# Fitting a minibinder to the HIT domain-containing protein of Methylomonas paludis

This site posed a mixed chemical problem. It offered a strand with backbone groups available for hydrogen bonding, a largely nonpolar helical surface, and loops bearing histidines and charged side chains. The binder facing it was a 65-residue protein with three strands and a helix.

The target, a HIT domain-containing protein from Methylomonas paludis (possibly a single domain of it): MVILDVAPITAGHALVIPRLHEHSLSILWRDLSEKLEQVVSAVVTTLNNETGKAAIICEHGLGSEAKGHAGCVEHAHLHIIPFDYPLLSAFSHAGINFTQTDNLLDITKIPPTQQYLYLRDTDGLQYLAVQEKFPSQLVRRLVATQLGELYWSWRDYLDFSDKIGTKQRIIEGMKLFAHLNQNPVFMDDL

The starting binder: MKYRVYLYRFDDSYLIVVKDDDGNVQAFFAGSTDREEALNAAEFLRKVVNAPRVEVEPDFSFDLL

A model of the two together, with the target as the first chain:
Amino acid sequence: MVILDVAPITAGHALVIPRLHEHSLSILWRDLSEKLEQVVSAVVTTLNNETGKAAIICEHGLGSEAKGHAGCVEHAHLHIIPFDYPLLSAFSHAGINFTQTDNLLDITKIPPTQQYLYLRDTDGLQYLAVQEKFPSQLVRRLVATQLGELYWSWRDYLDFSDKIGTKQRIIEGMKLFAHLNQNPVFMDDL
Amino acid sequence: MKYRVYLYRFDDSYLIVVKDDDGNVQAFFAGSTDREEALNAAEFLRKVVNAPRVEVEPDFSFDLL
Repeated sequence: MVILDVAPITAGHALVIPRLHEHSLSILWRDLSEKLEQVVSAVVTTLNNETGKAAIICEHGLGSEAKGHAGCVEHAHLHIIPFDYPLLSAFSHAGINFTQTDNLLDITKIPPTQQYLYLRDTDGLQYLAVQEKFPSQLVRRLVATQLGELYWSWRDYLDFSDKIGTKQRIIEGMKLFAHLNQNPVFMDDL
Repeated sequence: MKYRVYLYRFDDSYLIVVKDDDGNVQAFFAGSTDREEALNAAEFLRKVVNAPRVEVEPDFSFDLL
């Protein structure tokens, strides 16, 4: 299912959420990788065709012991963020030790109690980091920093919407994805 | 265009659905796991799309699409 973010960091910021409650998308990467890639490709292609932008794809996989985090959605979700600049070096400066991967089955090798960060950068290259803990909302902060914006947290976008232009981003995102959300093929089995 | 905003439970979380007057889904939005945060987000979206109120519904079903 393709969902919009209520606090989009860029116009067209979308989420891919499975129908089943999971702490991470690891089951989907293992069992439904082809279908998940079809949904991701449809979103990225829509964004590129309509806006000319590339995208950042990111997941913060929560470990099975990560409960009660304030301000976090515990339902597994994949971020797709319209953005033209690579983020790999920004993640590295924030202390994230990515290893490049060409096989998303590497996610299934991560112990279920551990957190991970998955990144597909603007060049299409994929990365995985396994660490004990990750900063909350890190991808939001890194994108906002590169845009020169003062606000980046999910709650700030609601509280300061007039200063950020959150309403306009929401309206643009709705226009971009209305046809995908009315098409049964994209509401299928995730 | 006129919009309606719905708040549903979805598993252990909340889902916000924006429909047009004909009942066609225009967008889904992720809510929080916290009901008050989800209601605040739905009220924000109501204002963004100029809907008359947030319709609070029980559980989300894919049959609603």

Every structure here was computed and every verdict on binding was predicted from a modelled interface, not measured. Each mutant carried two replacements in the binder and was compared with the current lead, initially the starting design.

## The strand pairing and the helix beside it

The first mutant combined L to F at position 15 with F to G at position 28. Both original side chains touched target M1 and I3, and binder F28 also reached target N181 and M187. With these replacements in place, predicted binding fell. Binder G28 kept the backbone hydrogen bond to target L4 but had no side chain to bury, while F15 met target I3 and I17. Lost packing or a floppier strand may have contributed.

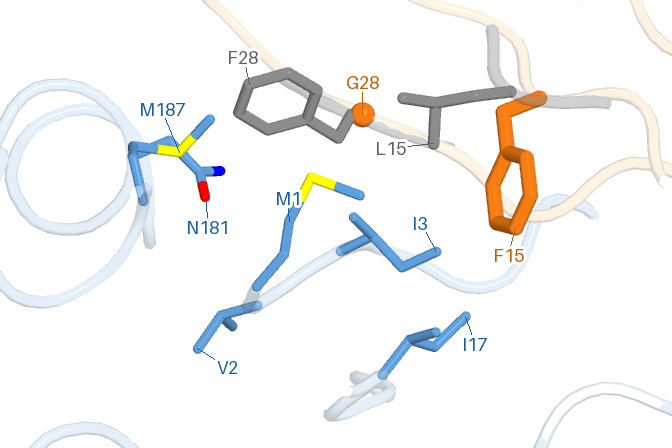
F to G at position 28 and L to F at position 15, with old side chains gray, new ones orange, and target residues including M1, I3, I17 and M187 blue. The close-ups each come from a single predicted structure, whose polar contacts are dashed; only those that persist from model to model count as bonds in the text.

Next came F to Y at position 29 and G to I at position 31. Binder F29 lay among target L4, V6, I170 and M174, whereas G31 had no steady contact. Against the current lead, the prediction was far worse. No reliable pose emerged, so I could only infer that a hydroxyl suited this oily pocket poorly, or that isoleucine crowded the strand.

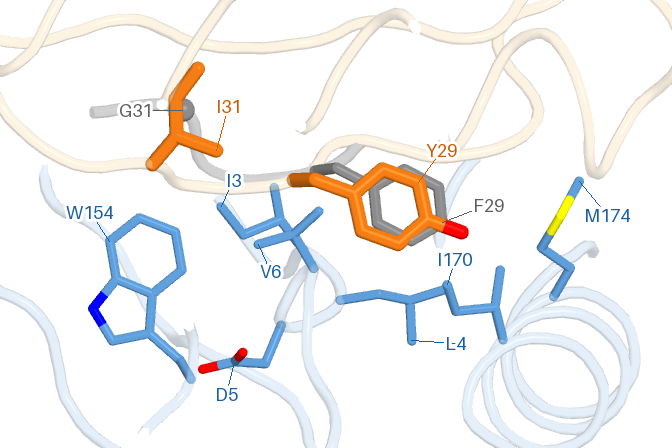
F to Y at position 29 and G to I at position 31, near target L4, V6, W154, I170 and M174.

V to A at position 25 was paired with E to K at position 37. Binder V25 made a backbone hydrogen bond to target Q182, and E37 formed a salt bridge with target R155. This mutant was predicted to stick far less well than the current lead. Its placement was uncertain, but putting a positive lysine opposite an arginine seemed the likelier problem.

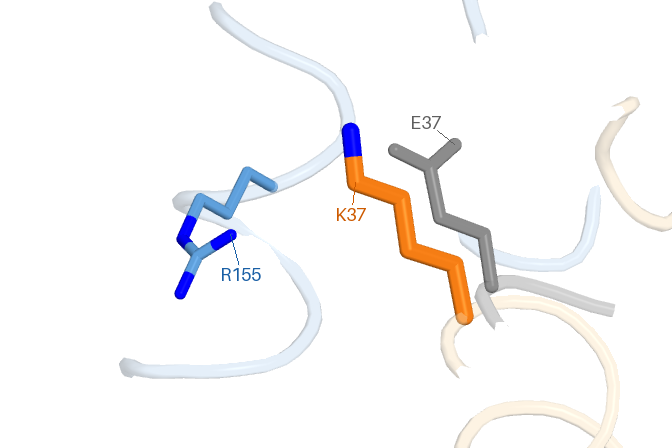
E to K at position 37, beside target R155.

Another mutant carried V to T at position 18 and V to A at position 48. Binder V18 grazed target M174, while V48, on the helix, rested against target K167, I170 and I171. For modelled binding, the pair was very harmful. There was no dependable complex to inspect. Alanine may have left a gap between the helices, and threonine may have unsettled the binder's sheet.

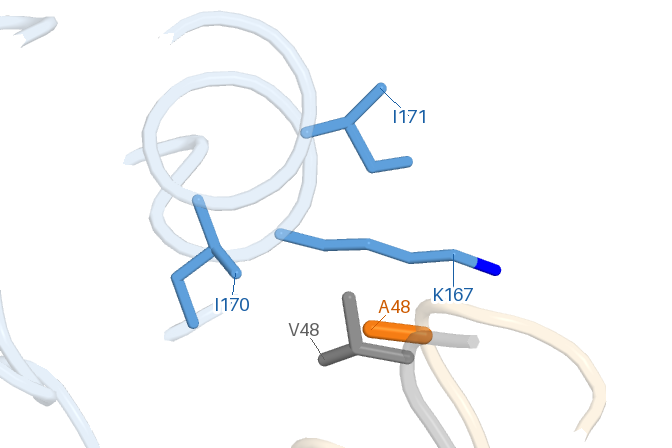
V to A at position 48, facing target K167, I170 and I171.

## The hairpin and the nonpolar surface

F to Y at position 10 came with A to S at position 30. Binder F10 touched target M1, and A30 paired its backbone with target L4. Computed binding was on par with that of the current lead, which was retained. Binder Y10 added contacts with target I17 and H75 and hydrogen bonded to the backbone of target P18 and R19, while S30 preserved the pairing. The new bonds may merely have repaid the cost of shedding water.

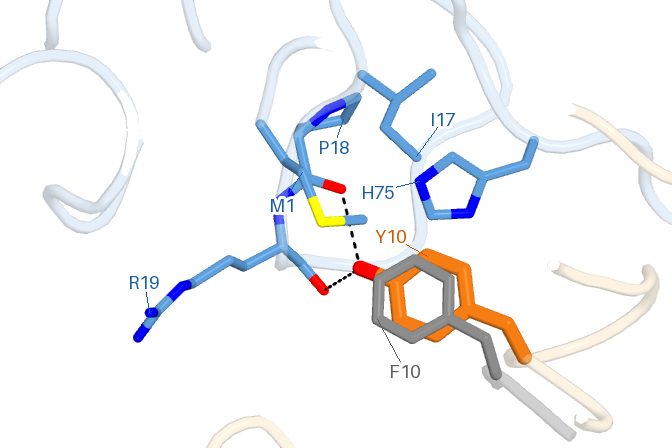
F to Y at position 10, among target M1, I17, P18, R19 and H75.

On the third strand, Q to R at position 26 joined F to L at position 29. Binder Q26 brushed target M174, A178, N181 and Q182, and F29 occupied the pocket around target V6 and I170. With both present, the binder's hold was expected to loosen sharply. No trustworthy pose was found. Together with the tyrosine mutant, this suggested a pocket particular about phenylalanine, although neither replacement was tested alone.

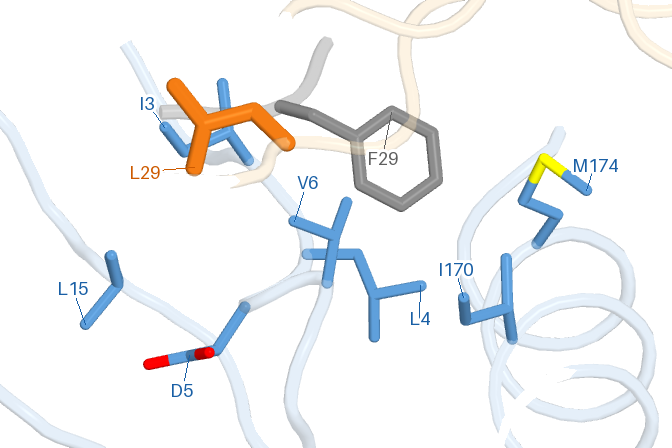
F to L at position 29, near target L4, V6, L15, I170 and M174.

F to I at position 10 and D to H at position 12 altered the hairpin between the first two strands. Binder F10 contacted target M1, and D12 sat near the like charge of target E74. Predicted binding stayed level, and neither change was kept. Neither new side chain made a steady contact, so the ring at position 10 looked dispensable, unless relief of the repulsion had masked its loss.

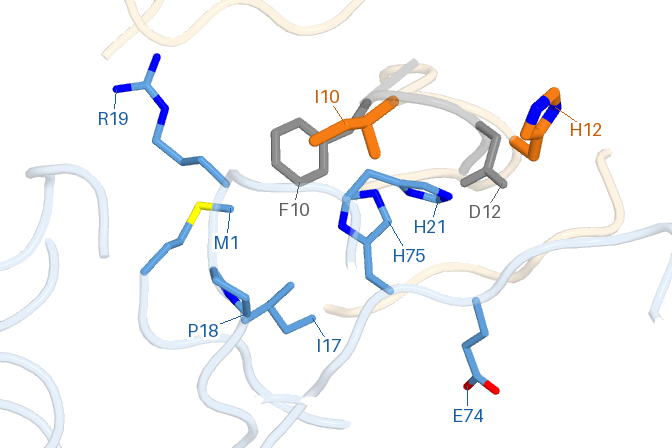
D to H at position 12 and F to I at position 10, near target M1, H21, E74 and H75.

D to M at position 12 was then combined with L to A at position 15, replacing the acid near target E74 and the leucine against target M1 and I3. The prediction came out worse than for the current lead. Binder M12 only skimmed target E74, and A15 made no steady contact. Since removing the acid had been tolerated before, the shortened leucine was the likelier cause.

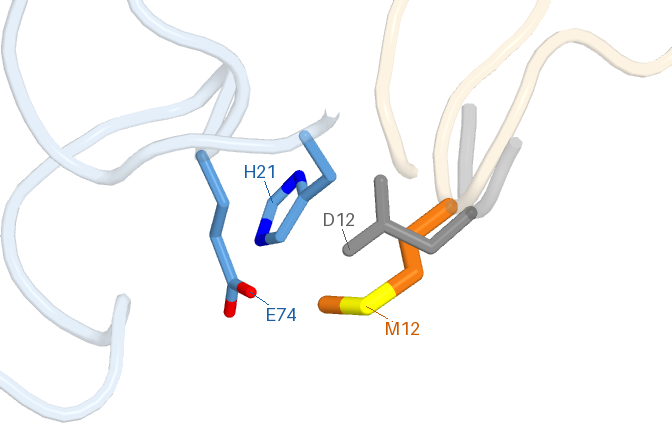
D to M at position 12, near target H21 and E74.

The next pair was Q to H at position 26 and F to L at position 44. Binder Q26 had only glancing contacts, but F44 nestled among target L158, S161, T166, K167 and I170. The resulting binder was predicted to stick far worse than the current lead. It could not be placed with confidence, perhaps because leucine failed to fill the space of a broad, flat ring.

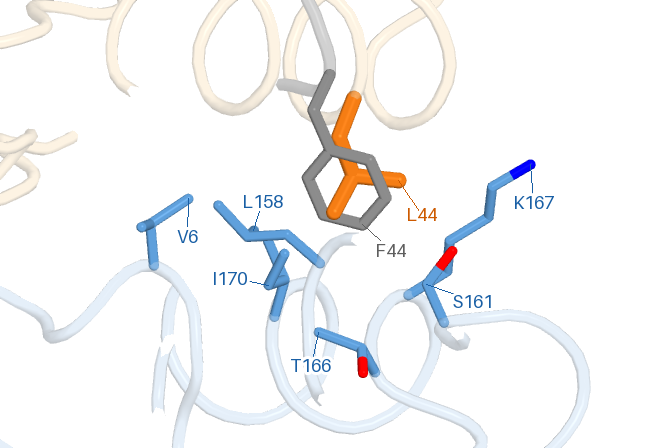
F to L at position 44, among target L158, S161, T166, K167 and I170.

F to Y at position 10 returned alongside F to Y at position 28. Both rings touched target M1, and the latter also met target I3, N181 and M187. For computed binding, the pair was inconsequential, and the lead stood. Binder Y28 kept the old contacts, A27 gained one with target M174, and Y10 just brushed target M1, P18 and R19. The hydrogen bonds seen earlier for Y10 did not recur, suggesting they were marginal.

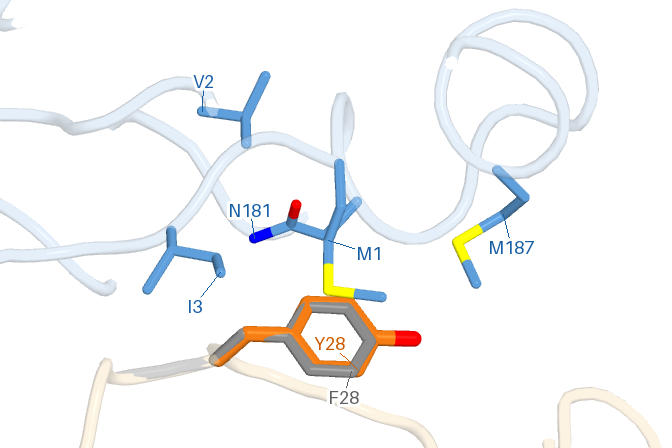
F to Y at position 28, beside target M1, I3, N181 and M187.

## The helix face and the neighbouring sheet

L to F at position 45 accompanied F to M at position 62. Binder L45 leaned on target V6 and I170, and F62, in the tail, on target M1 and R19. Modelled binding was far worse than that of the current lead. Without a credible pose, crowding by the new ring and loss of the tail's ring both remained possible explanations.

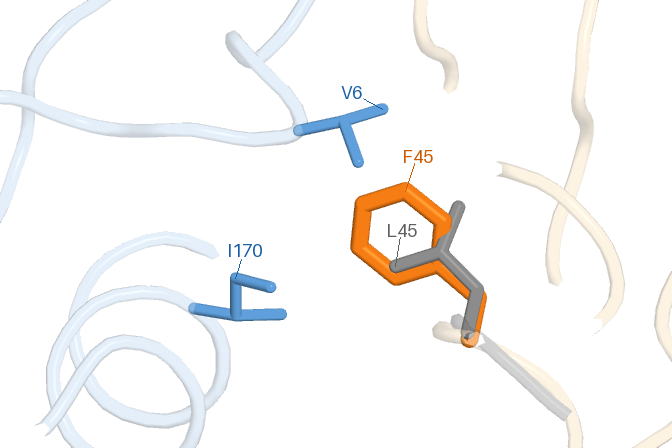
L to F at position 45, with the mutant laid onto the earlier design's pose beside target V6 and I170.

D to E at position 12 lengthened the acid near target E74, while L to V at position 15 shortened the side chain touching target M1 and I3. With both present, the hold was predicted to loosen. Binder E12 grazed target H21 and V15 scarcely reached target M1, although F10 gained target R19. Poorer packing by valine was a plausible cause, and the negative charge had remained.

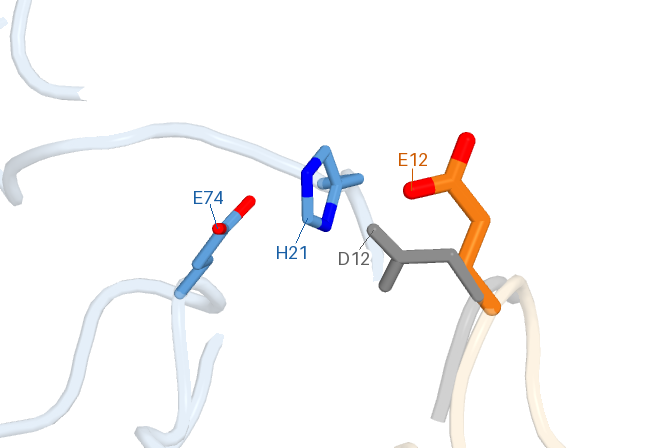
D to E at position 12, near target H21 and E74.

Q to R at position 26 reappeared with A to W at position 41. Binder Q26 lightly touched the target around A178 and N181, and A41 sat against target V6. With these in place, predicted binding fell. Binder R26 stayed peripheral, while W41 spread across target V6, A7, W154, Y157 and L158. Binder F10 and L15 lost their contacts with the target's N-terminus, so the bulky indole may have shifted the sheet.

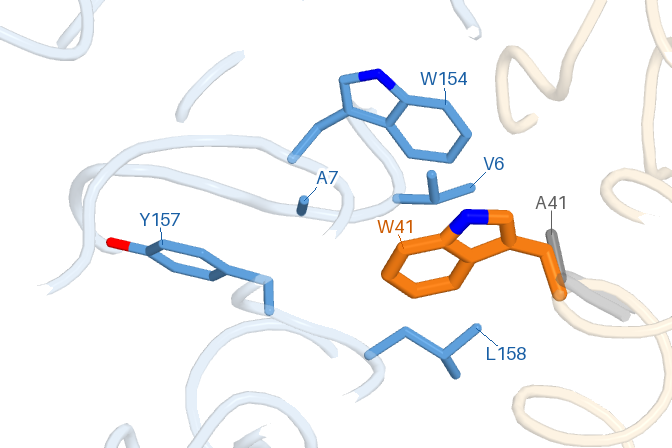
A to W at position 41, among target V6, A7, W154, Y157 and L158.

Y to F at position 3 was tried with L to P at position 15. Binder Y3 contacted target M174, and L15 contacted target M1 and I3. The computed result was worse than the current lead's. Neither new residue touched the target steadily, and binder F10 lost target M1, though A27 picked up target M174. Proline lacks an amide hydrogen and probably disturbed the second strand.

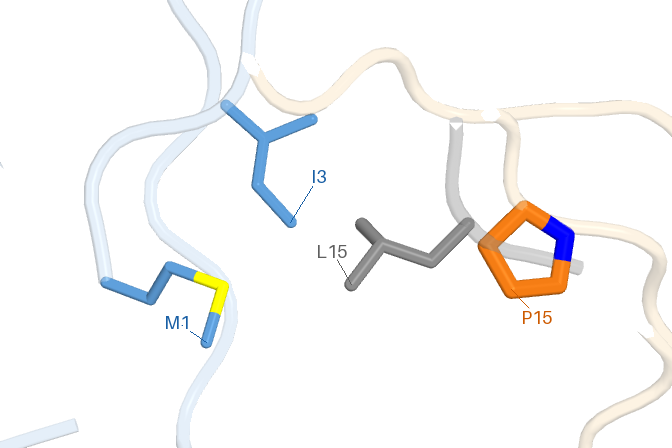
L to P at position 15, near target M1 and I3.

Q to E at position 26 changed a residue at the interface rim, and F to Y at position 44 changed the ring lying between target L158 and I170. This binder was expected to stick far less well than the current lead. No convincing pose was available to show whether the added charge or the added hydroxyl was responsible.

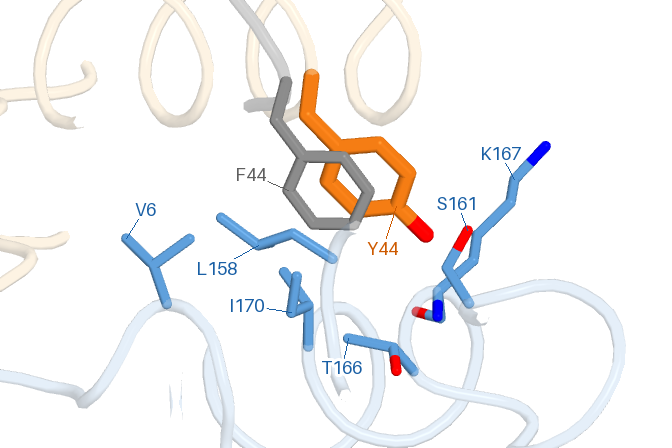
F to Y at position 44, near target V6, L158, T166 and I170.

The same F to Y at position 44 then came with V to T at position 18, where the valine had grazed target M174. For predicted binding, this was harmful, though less severely. Binder T18 still grazed target M174, and Y44 kept most of the ring's contacts while hydrogen bonding to the backbone of target K167. Binder S32 gained target W154, but L45 lost target V6 and I170, and L15 lost target M1. Accommodating the hydroxyl may have displaced the helix.

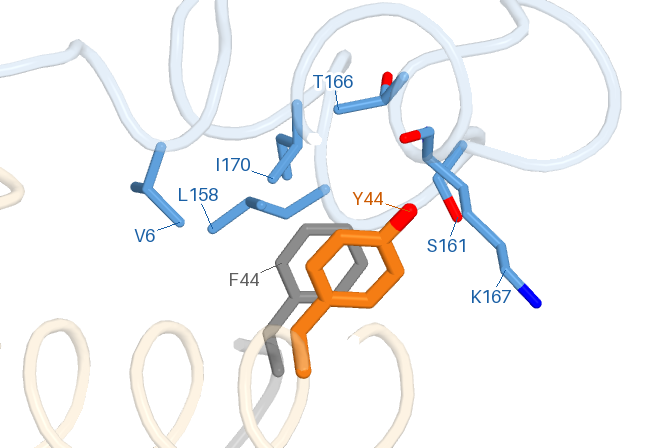
F to Y at position 44, with target L158, S161, K167 and I170.

## The target loop around C72 and E74

D to R at position 12 was combined with F to V at position 28. Binder D12 faced target E74, and F28 covered target M1, I3, N181 and M187. Computed binding was better than that of the current lead, and both replacements were carried forward.

Binder R12 formed a salt bridge with target E74, and its neighbour S13 met target V73 and hydrogen bonded to the backbone of target E74. Binder V28 kept target I3 and the pairing with target L4, while A27 gained target F177. Turning repulsion into attraction probably helped, and valine suits a strand, but the effects could not be separated. Binder F10 and L15 lost their contacts with the target's N-terminus here too, so losing those could not by itself explain the earlier setbacks.

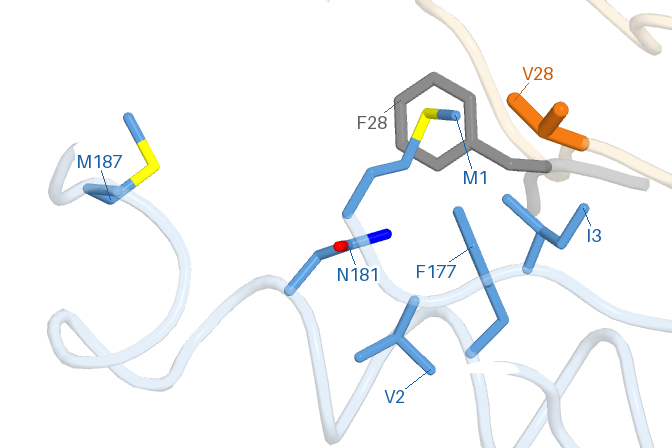
F to V at position 28, near target M1, I3, F177, N181 and M187.

On that new lead, T to S at position 33 joined D to E at position 59. Binder T33 shared a backbone hydrogen bond with target C72 and touched target E74, whereas D59 had no steady contact. With both present, the hold was predicted to tighten, and both were kept. Binder S33 made the same contacts as threonine, and E59 still had no steady partner. Elsewhere, binder V28 gained target F177 and E37 gained target A70, while R12 lost its salt bridge. These contacts did not clearly explain the gain.

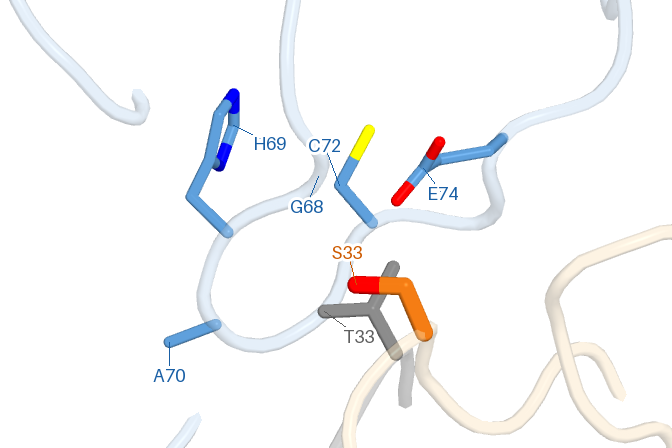
T to S at position 33, beside target G68, H69, A70, C72 and E74.

## The interface as a whole

The best design carried R12, V28, S33 and E59, and its predicted binding was far better than the start's, with a confidently modelled interface.

Its sequence: MKYRVYLYRFDRSYLIVVKDDDGNVQAVFAGSSDREEALNAAEFLRKVVNAPRVEVEPEFSFDLL

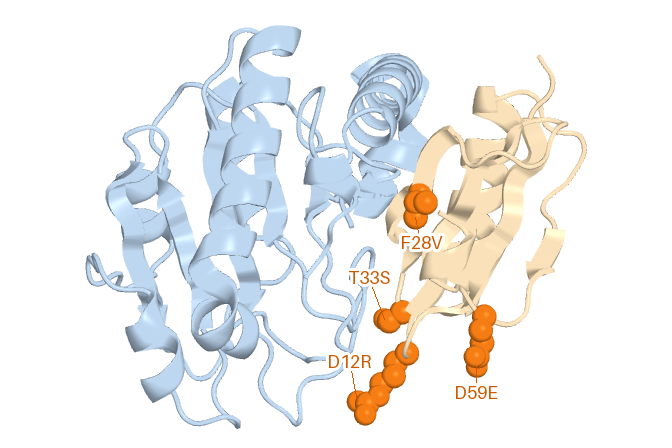
The whole final complex, with the target pale blue, the binder pale orange and side chains that differ from the start as orange spheres.

The predictions favored a binder that paired its backbone with target L4 through positions 28 and 30, and covered the surface around target V6, I170 and M174 with nonpolar side chains. That meant phenylalanine at positions 29 and 44, a small residue at 41, leucine at 45 and valine at 48 and 49. Position 28 accepted an aromatic ring or valine, and position 10 was tolerant. Near target E74, the favored combination was arginine at 12 and serine at 13 and 33, with hydrogen bonds to the target's backbone persisting even when the salt bridge did not.

Because replacements came in pairs, the cautions were inferences. The predictions argued against shrinking or hydroxylating the rings at 29 and 44, adding bulk at 31, 41 or 45, trimming 48, and placing glycine at 28 or lysine at 37. They also favored keeping leucine at 15, possibly for the binder's own fold, since it made no steady target contact in the best design.